# Mutations in a nanobody directed at human fibronectin type III domain-containing protein 8

The target was the fibronectin type-III domain of human fibronectin type III domain-containing protein 8.

Target sequence: PDTPFIFEHTVNNSTAVISWTYALGKQPVSFYQLLLQEVAKTQENELPEAKNRPWIFNKILGTTVKLMELKPNTCYCLSVRAANTAGVGKWCKPYKFATLAT

Starting nanobody, numbered sequentially: ELQLVESGGGLVQAGGSLTVSCAASGSIEDILILGWSRQAPGKERELVAEISLLEPVRYADTVKGRFTISRDNAKNTLYLQMNSLKPEDTAMYYCAAISSRSRDLNEFDYWGQGTQVTVSG

Co-folded model of the target and the binder:
Amino acid sequence: PDTPFIFEHTVNNSTAVISWTYALGKQPVSFYQLLLQEVAKTQENELPEAKNRPWIFNKILGTTVKLMELKPNTCYCLSVRAANTAGVGKWCKPYKFATLAT
Amino acid sequence: ELQLVESGGGLVQAGGSLTVSCAASGSIEDILILGWSRQAPGKERELVAEISLLEPVRYADTVKGRFTISRDNAKNTLYLQMNSLKPEDTAMYYCAAISSRSRDLNEFDYWGQGTQVTVSG
Repeated sequence: PDTPFIFEHTVNNSTAVISWTYALGKQPVSFYQLLLQEVAKTQENELPEAKNRPWIFNKILGTTVKLMELKPNTCYCLSVRAANTAGVGKWCKPYKFATLAT
Repeated sequence: ELQLVESGGGLVQAGGSLTVSCAASGSIEDILILGWSRQAPGKERELVAEISLLEPVRYADTVKGRFTISRDNAKNTLYLQMNSLKPEDTAMYYCAAISSRSRDLNEFDYWGQGTQVTVSG
């Protein structure tokens, strides 16, 4: 399937709603997978430092997800891919967002 | 099937620099984390550095500021640049990966055979 494109996010201090485009292909999408990773503030000219390993959300049936129990005032990075009966697509370009302060 | 092959190990004097490389092949689309672990004789294997598919990196405290992990997606190759090497950095260095098919993202599930780094001082 095609690579999803993330086109919208809405955040508060503890949640994020993420939306992406339906991944077109010869077969209908069976599910999406989402990776989520907390990241530390970056040093100039360096890759961001990870706080933890990513969390994987499997078997997402729609093109929107509400991520809950996020830390306030915290940076996150995420990516999404589609799967159908023919296999998995590519992960989209990493998408960054930050939760609001309390 | 994911395969990892290390190269670039060798003998180097304390204070010197060395780059080790890891070529990944096979099911590379399933890689979530690529990293380096090391094992010195008589010691347990320890994490050195890792890089996420999402691009963030993580380093062991003992190597921060001296080692730099990077990857070249066009060549599917992971690098570890090691500067200011110390005798205690002597170890077998292993390339490792966590795949998207793993049920437990806390443990590497693919390993290379290792490349020896020896720092004489």

All structures and effects on binding were computed rather than measured.

## CDR2 and CDR3 at the target loop from L47 to P54

Trial 1 combined the binder mutations P56Y in CDR2 and N106W in CDR3, and ranked about level with the starting design, which was kept. Y56 traded proline's contact with target Q37 for target E49 and C77 and a hydrogen bond to target K96. W106 preserved the backbone hydrogen bond to target R53 and lay against target R53 and W55. The added contacts brought no net predicted benefit.

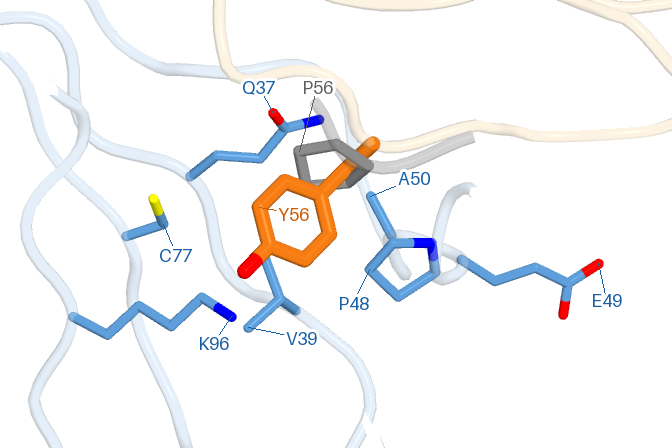
P56Y, with the old side chain in gray, the new one in orange, and target residues including Q37, C77 and K96 in blue. The close-ups each come from a single predicted structure, whose polar contacts are dashed; only those that persist from model to model count as bonds in the text.

Trial 2, E50S with P56D in CDR2, gave a far poorer predicted binder that could not be placed reliably on the target. E50 had formed a salt bridge with target R53, and P56 had rested against target Q37, V39, P48 and A50. Losing the bridge or putting an acid near target E49 could each have contributed.

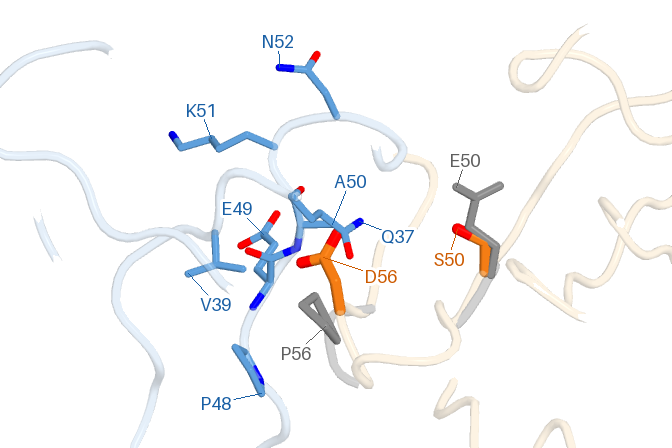
P56D and E50S overlaid on the earlier pose, with target Q37, V39 and P48 to N52.

Trial 3, E55G in CDR2, outperformed the starting design in silico and was carried forward. E55 had only grazed target L47 and P48, and glycine merely brushed L47, while binder E29 gained a contact with target V88. Glycine may have eased the loop's conformation or removed a charge that had no partner.

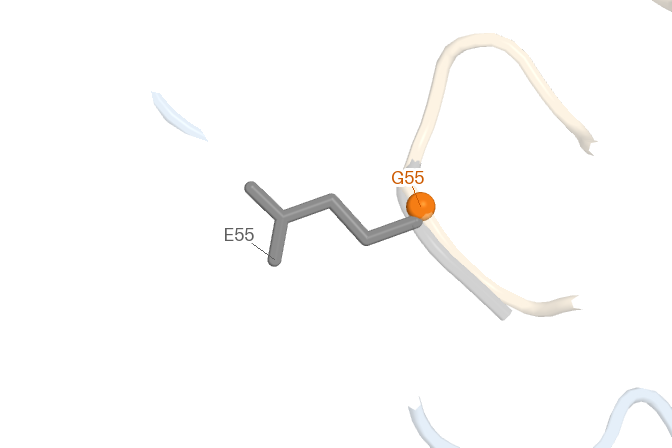
E55G in the binder, with no target residue close enough to be drawn.

Trial 4, E50Y, ranked lower than the best design so far. Tyrosine lay against target A50 and R53 but could not reproduce the salt bridge, and binder I98 lost its contact with R53. Binder R58 moved away from that arginine and hydrogen-bonded to the backbone of target A50. The charge pair was apparently worth more than these replacements.

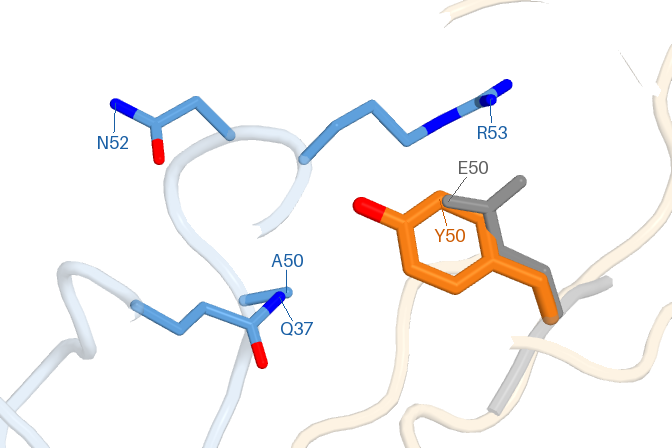
E50Y beside target Q37, A50, N52 and R53.

## CDR2 across the target strands and adjoining loop

Trial 5, L54D in CDR2, was inferior by the score. Leucine had nestled among target L35, Q37, C77, L78, S79 and P94, whereas aspartate retained only P94. The salt bridge from binder D30 to target R81 also disappeared. This largely nonpolar patch probably offered little to repay a carboxylate for shedding its water.

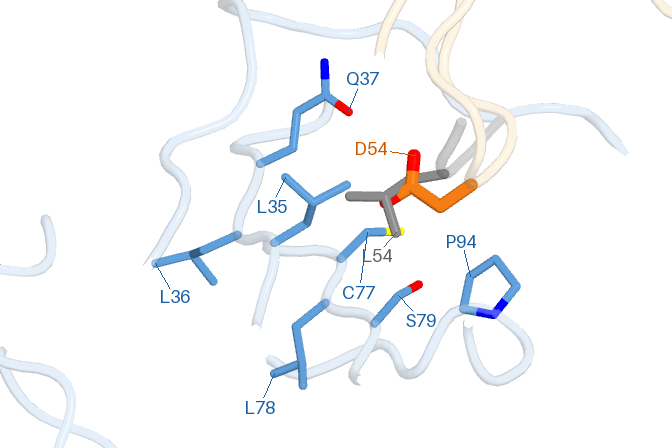
L54D with target L35 to Q37, C77 to S79 and P94.

Trial 6 paired E50Y with L54Y and was far less likely to bind, by the model. No dependable complex emerged to show new contacts. The drop exceeded that of E50Y alone, suggesting that tyrosine fitted poorly into leucine's site on the target strands, at least without the salt bridge to target R53.

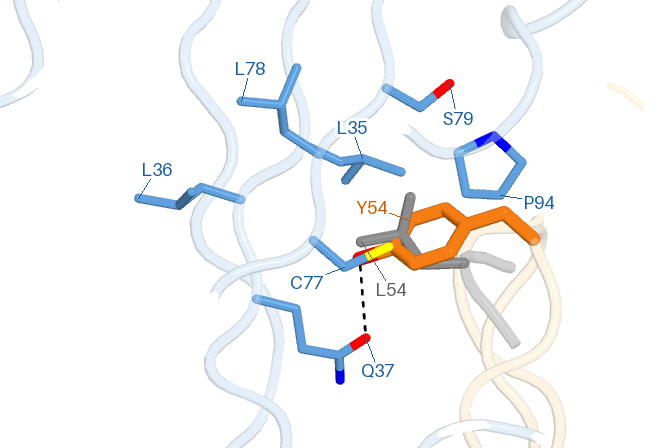
L54Y among target residues including L35, C77, S79 and P94.

Trial 7, E50D with G55L, ranked far lower, and its docking was uncertain. Aspartate kept the negative charge but may have been too short to pair well with target R53. Leucine added bulk and restricted the backbone where glycine had only skimmed target L47. The effects could not be separated.

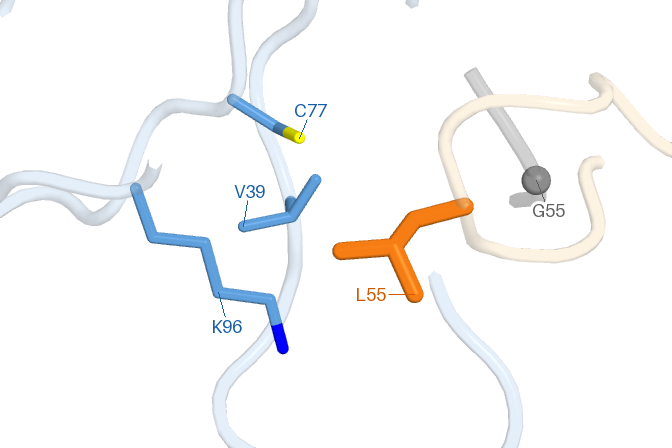
G55L with target V39, C77 and K96.

Trial 8, P56S with V57A in CDR2, underperformed in silico. S56 hydrogen-bonded to the backbone of target P48 but gave up target Q37 and V39. V57 had touched target L47 and paired backbone to backbone with target P48 and A50, of which alanine kept only the A50 bond. Binder E29 also lost target R81 and V88. Proline and valine both restrain a backbone, so their replacement may have loosened this pairing.

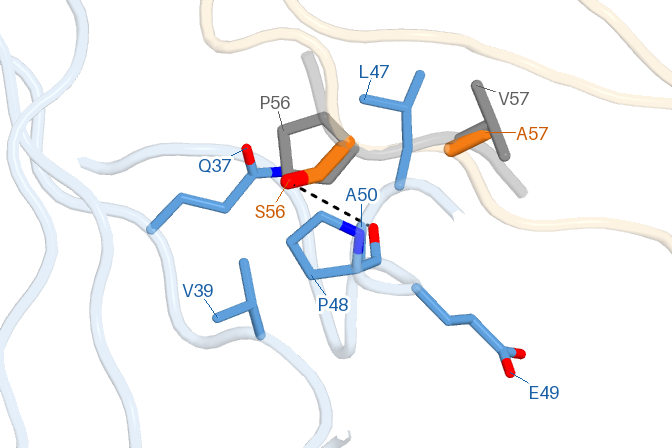
P56S and V57A alongside target Q37, V39 and L47 to A50.

## CDR3 and CDR2 around target Q37 and R53

Trial 9, E107Y in CDR3, left the ranking essentially unchanged and was not retained. Both glutamate and tyrosine made only marginal contact with target R53, consistent with a peripheral position where charge and aromaticity mattered little.

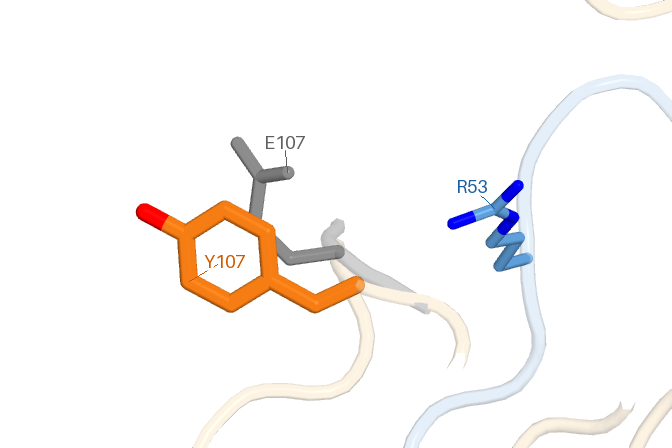
E107Y with target R53.

Trial 10, S52R in CDR2 with S100K in CDR3, was far inferior by the score and yielded no trustworthy binding geometry. S52 had hydrogen-bonded to target Q37, while S100 sat at the fringe of target I56 and R81. Long cationic side chains may have crowded the interface or been repelled by target R53 and R81.

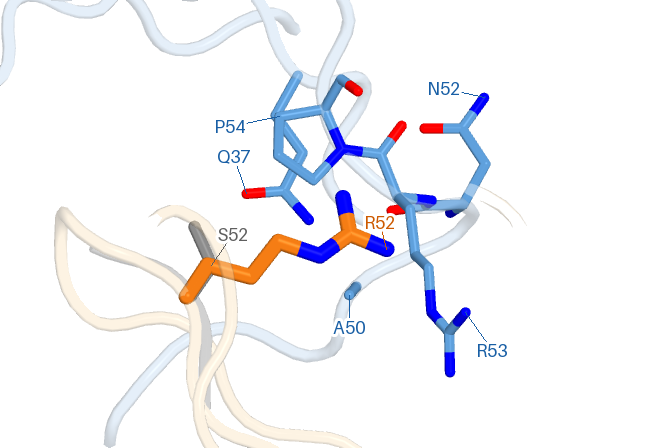
S52R overlaid on the earlier pose, with target Q37, A50, N52, R53 and P54.

Trial 11, G55L with R58K in CDR2, was a far poorer predicted binder, with its placement unresolved. Lysine preserved the positive charge that R58 had held near target R53, and leucine again replaced the glycine near target L47. The parallel with trial 7 cast suspicion on G55L, although neither trial isolated it.

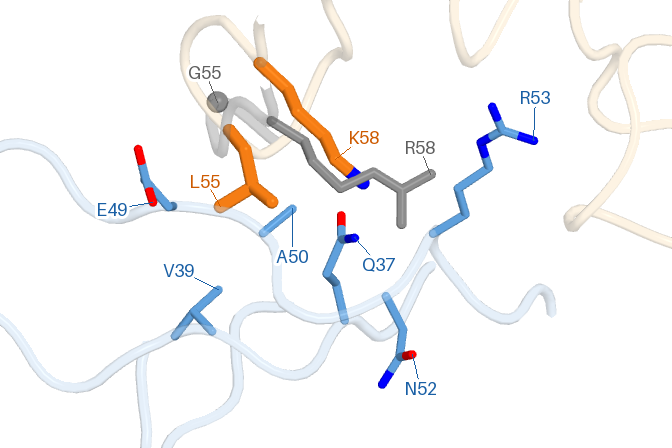
G55L and R58K with target residues including V39, E49 and R53.

Trial 12, G55Y with P56F, ranked lower than the best design so far. Y55 scarcely reached target L47 and P48, while F56 kept proline's partners and added target C77. Binder L54, however, lost target Q37 and S79, and binder E29 lost target V88. The rings may have displaced neighbouring residues from better positions.

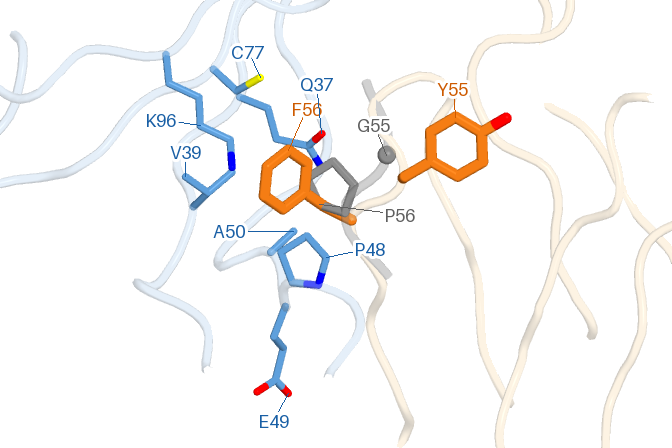
P56F and G55Y with target residues including Q37, V39, P48 and C77.

Trial 13, F108Y in CDR3, performed comparably in silico and was set aside. Either ring made only glancing contact with target R53, and the added hydroxyl found no partner on the target.

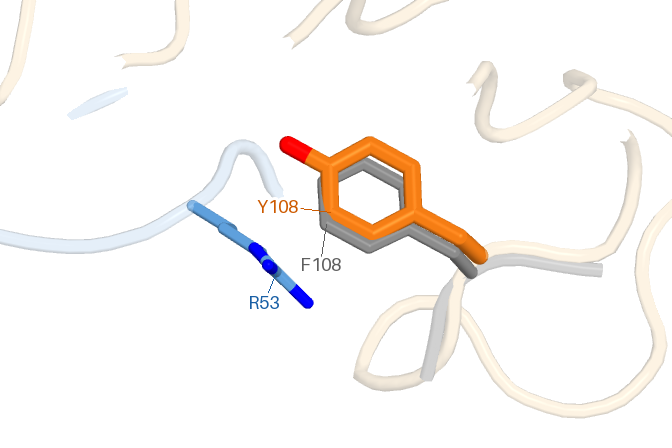
F108Y with target R53.

## CDR1 and CDR2 near target W91, P54 and P48

Trial 14, L53V in CDR2, was superior by the score and became the best design so far. Valine stayed against target W91 but relinquished target L35. Binder D30 lost its salt bridge to target R81, and binder L54 lost target Q37. These losses did not explain the improvement, though a compact, β-branched side chain may have suited the loop.

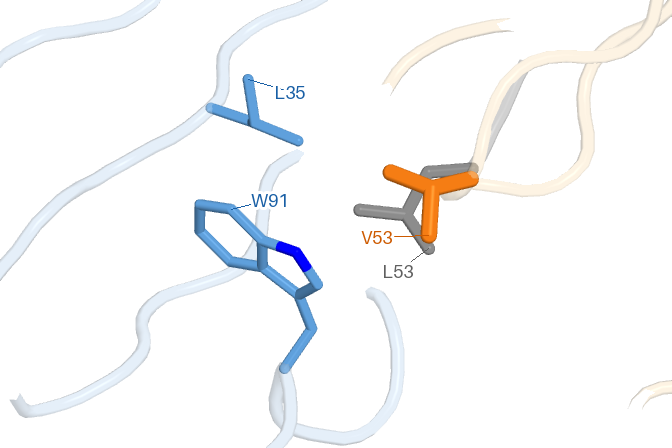
L53V beside target L35 and W91.

Trial 15, I33V in CDR1 with P56A, was more likely to bind, by the model, and both mutations were carried forward. V33 kept target P54 and released R53, while A56 kept target P48 and A50 and released Q37 and V39. Binder F108 now settled against target R53. Smaller side chains may have let the surfaces seat better, but neither mutation could be credited alone.

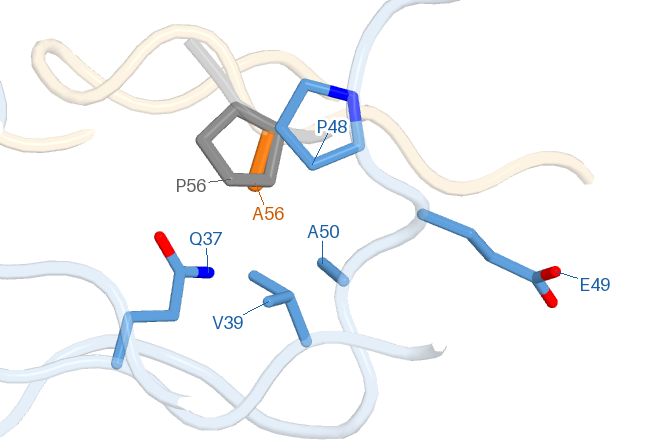
P56A with target Q37, V39 and P48 to A50.

Trial 16, A56V with R58L, underperformed the best design so far in silico. V56 added contacts with target Q37, V39, E49 and C77. L58 removed the like charge near target R53 but hardly reached target A50, and binder F108 lost its contact with R53. Wider contact and the removal of an apparent repulsion therefore did not add up to a predicted gain.

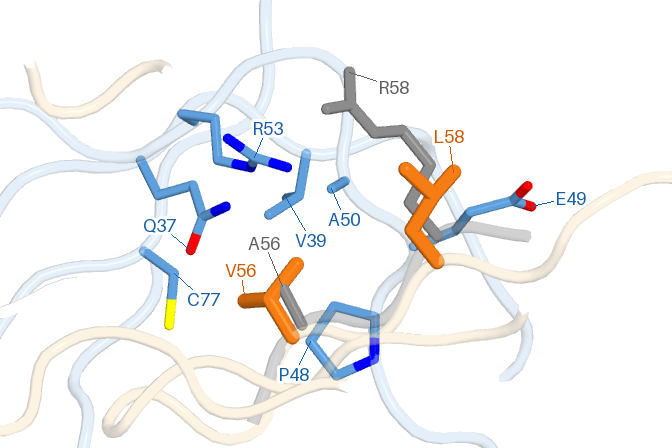
A56V and R58L with target residues including V39, A50, R53 and C77.

## Side chains near target L47 and R53

Trial 17, V57I, ranked about the same, so valine was kept. Isoleucine reproduced both the contact with target L47 and the backbone hydrogen bonds to target P48 and A50. Either β-branched residue seemed able to support this pairing.

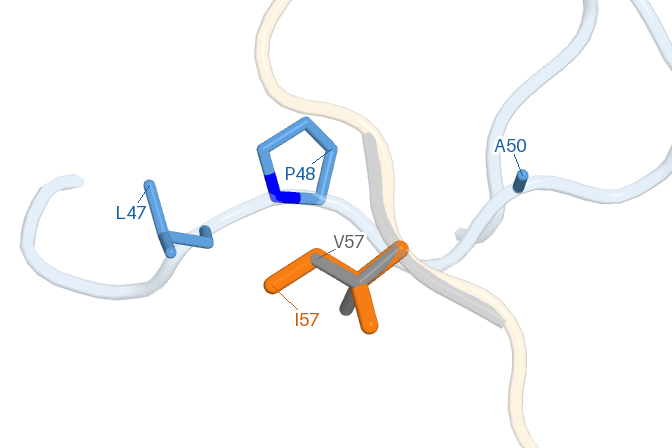
V57I beside target L47, P48 and A50.

Trial 18, F108L, was roughly equivalent by the score and was not adopted. Leucine largely withdrew from target R53, where the ring had rested, and binder E50 lost its close packing with that arginine while keeping the salt bridge. The aromatic contact appeared dispensable.

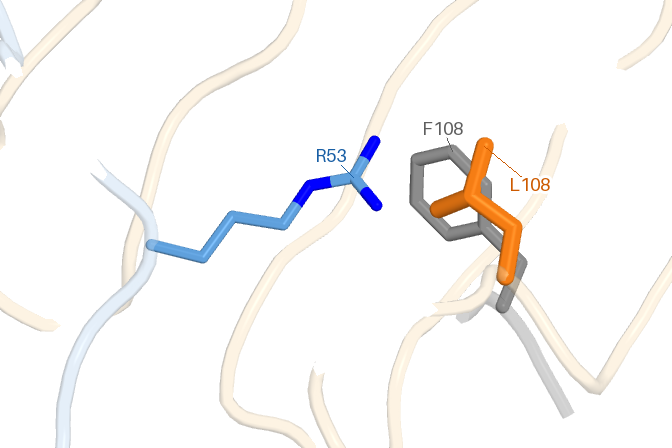
F108L with target R53.

Trial 19, V33L with V57I, was about as likely to bind, by the model, and left the best design so far in place. L33 contacted target R53 instead of P54, and I57 again preserved valine's interactions with target L47, P48 and A50. These conservative exchanges were tolerated together.

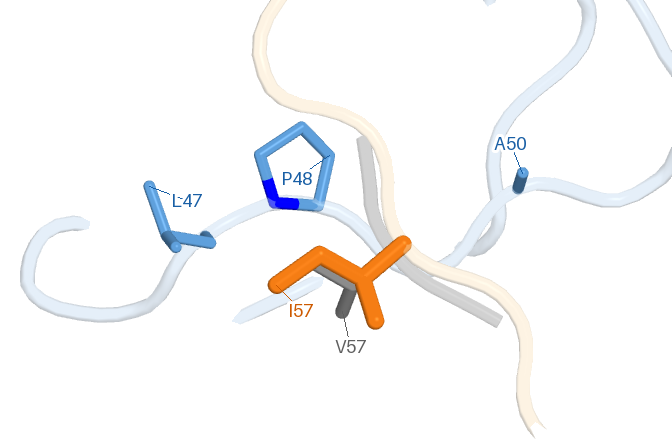
V57I with target L47, P48 and A50.

## The interface as a whole

The overall best design carried I33V, L53V, E55G and P56A. It ranked far higher than the starting design, and its interface was predicted with confidence.

Final sequence: ELQLVESGGGLVQAGGSLTVSCAASGSIEDILVLGWSRQAPGKERELVAEISVLGAVRYADTVKGRFTISRDNAKNTLYLQMNSLKPEDTAMYYCAAISSRSRDLNEFDYWGQGTQVTVSG

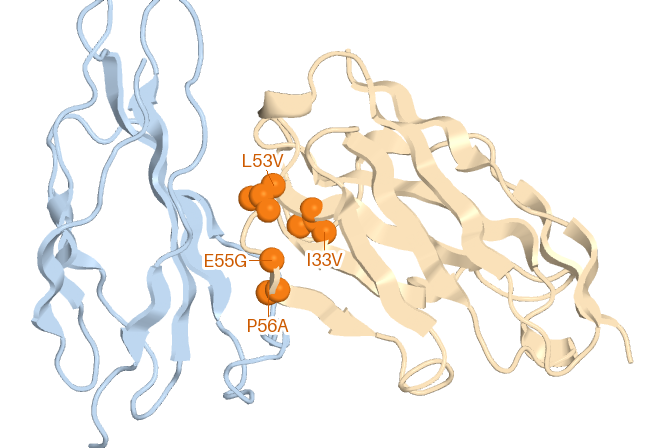
The final complex, with the target in pale blue, the binder in pale orange and the side chains that differ from the start as orange spheres.

The predictions favored an interface centred on binder CDR2: glutamate at 50 to pair with target R53, leucine at 54 to cover the strand patch around target L35 and C77, and valine or isoleucine at 57, its backbone bonded to target P48 and A50. Binder S52 hydrogen-bonded to target Q37, and CDR1 and CDR3 supplied further contacts, several of them never varied.

Around this core, the predictions favored small residues: valine at 53, glycine at 55, and alanine at 56 together with valine at 33. Substitutions at binder positions 107 and 108 made little difference. The changes to avoid, by the model, were replacing E50 or putting an acid at 54 and, on the evidence of paired mutations only, placing tyrosine at 54, bulk at 55 or long cationic side chains at 52 and 100. Additional contacts were not in themselves a guide to better predicted binding.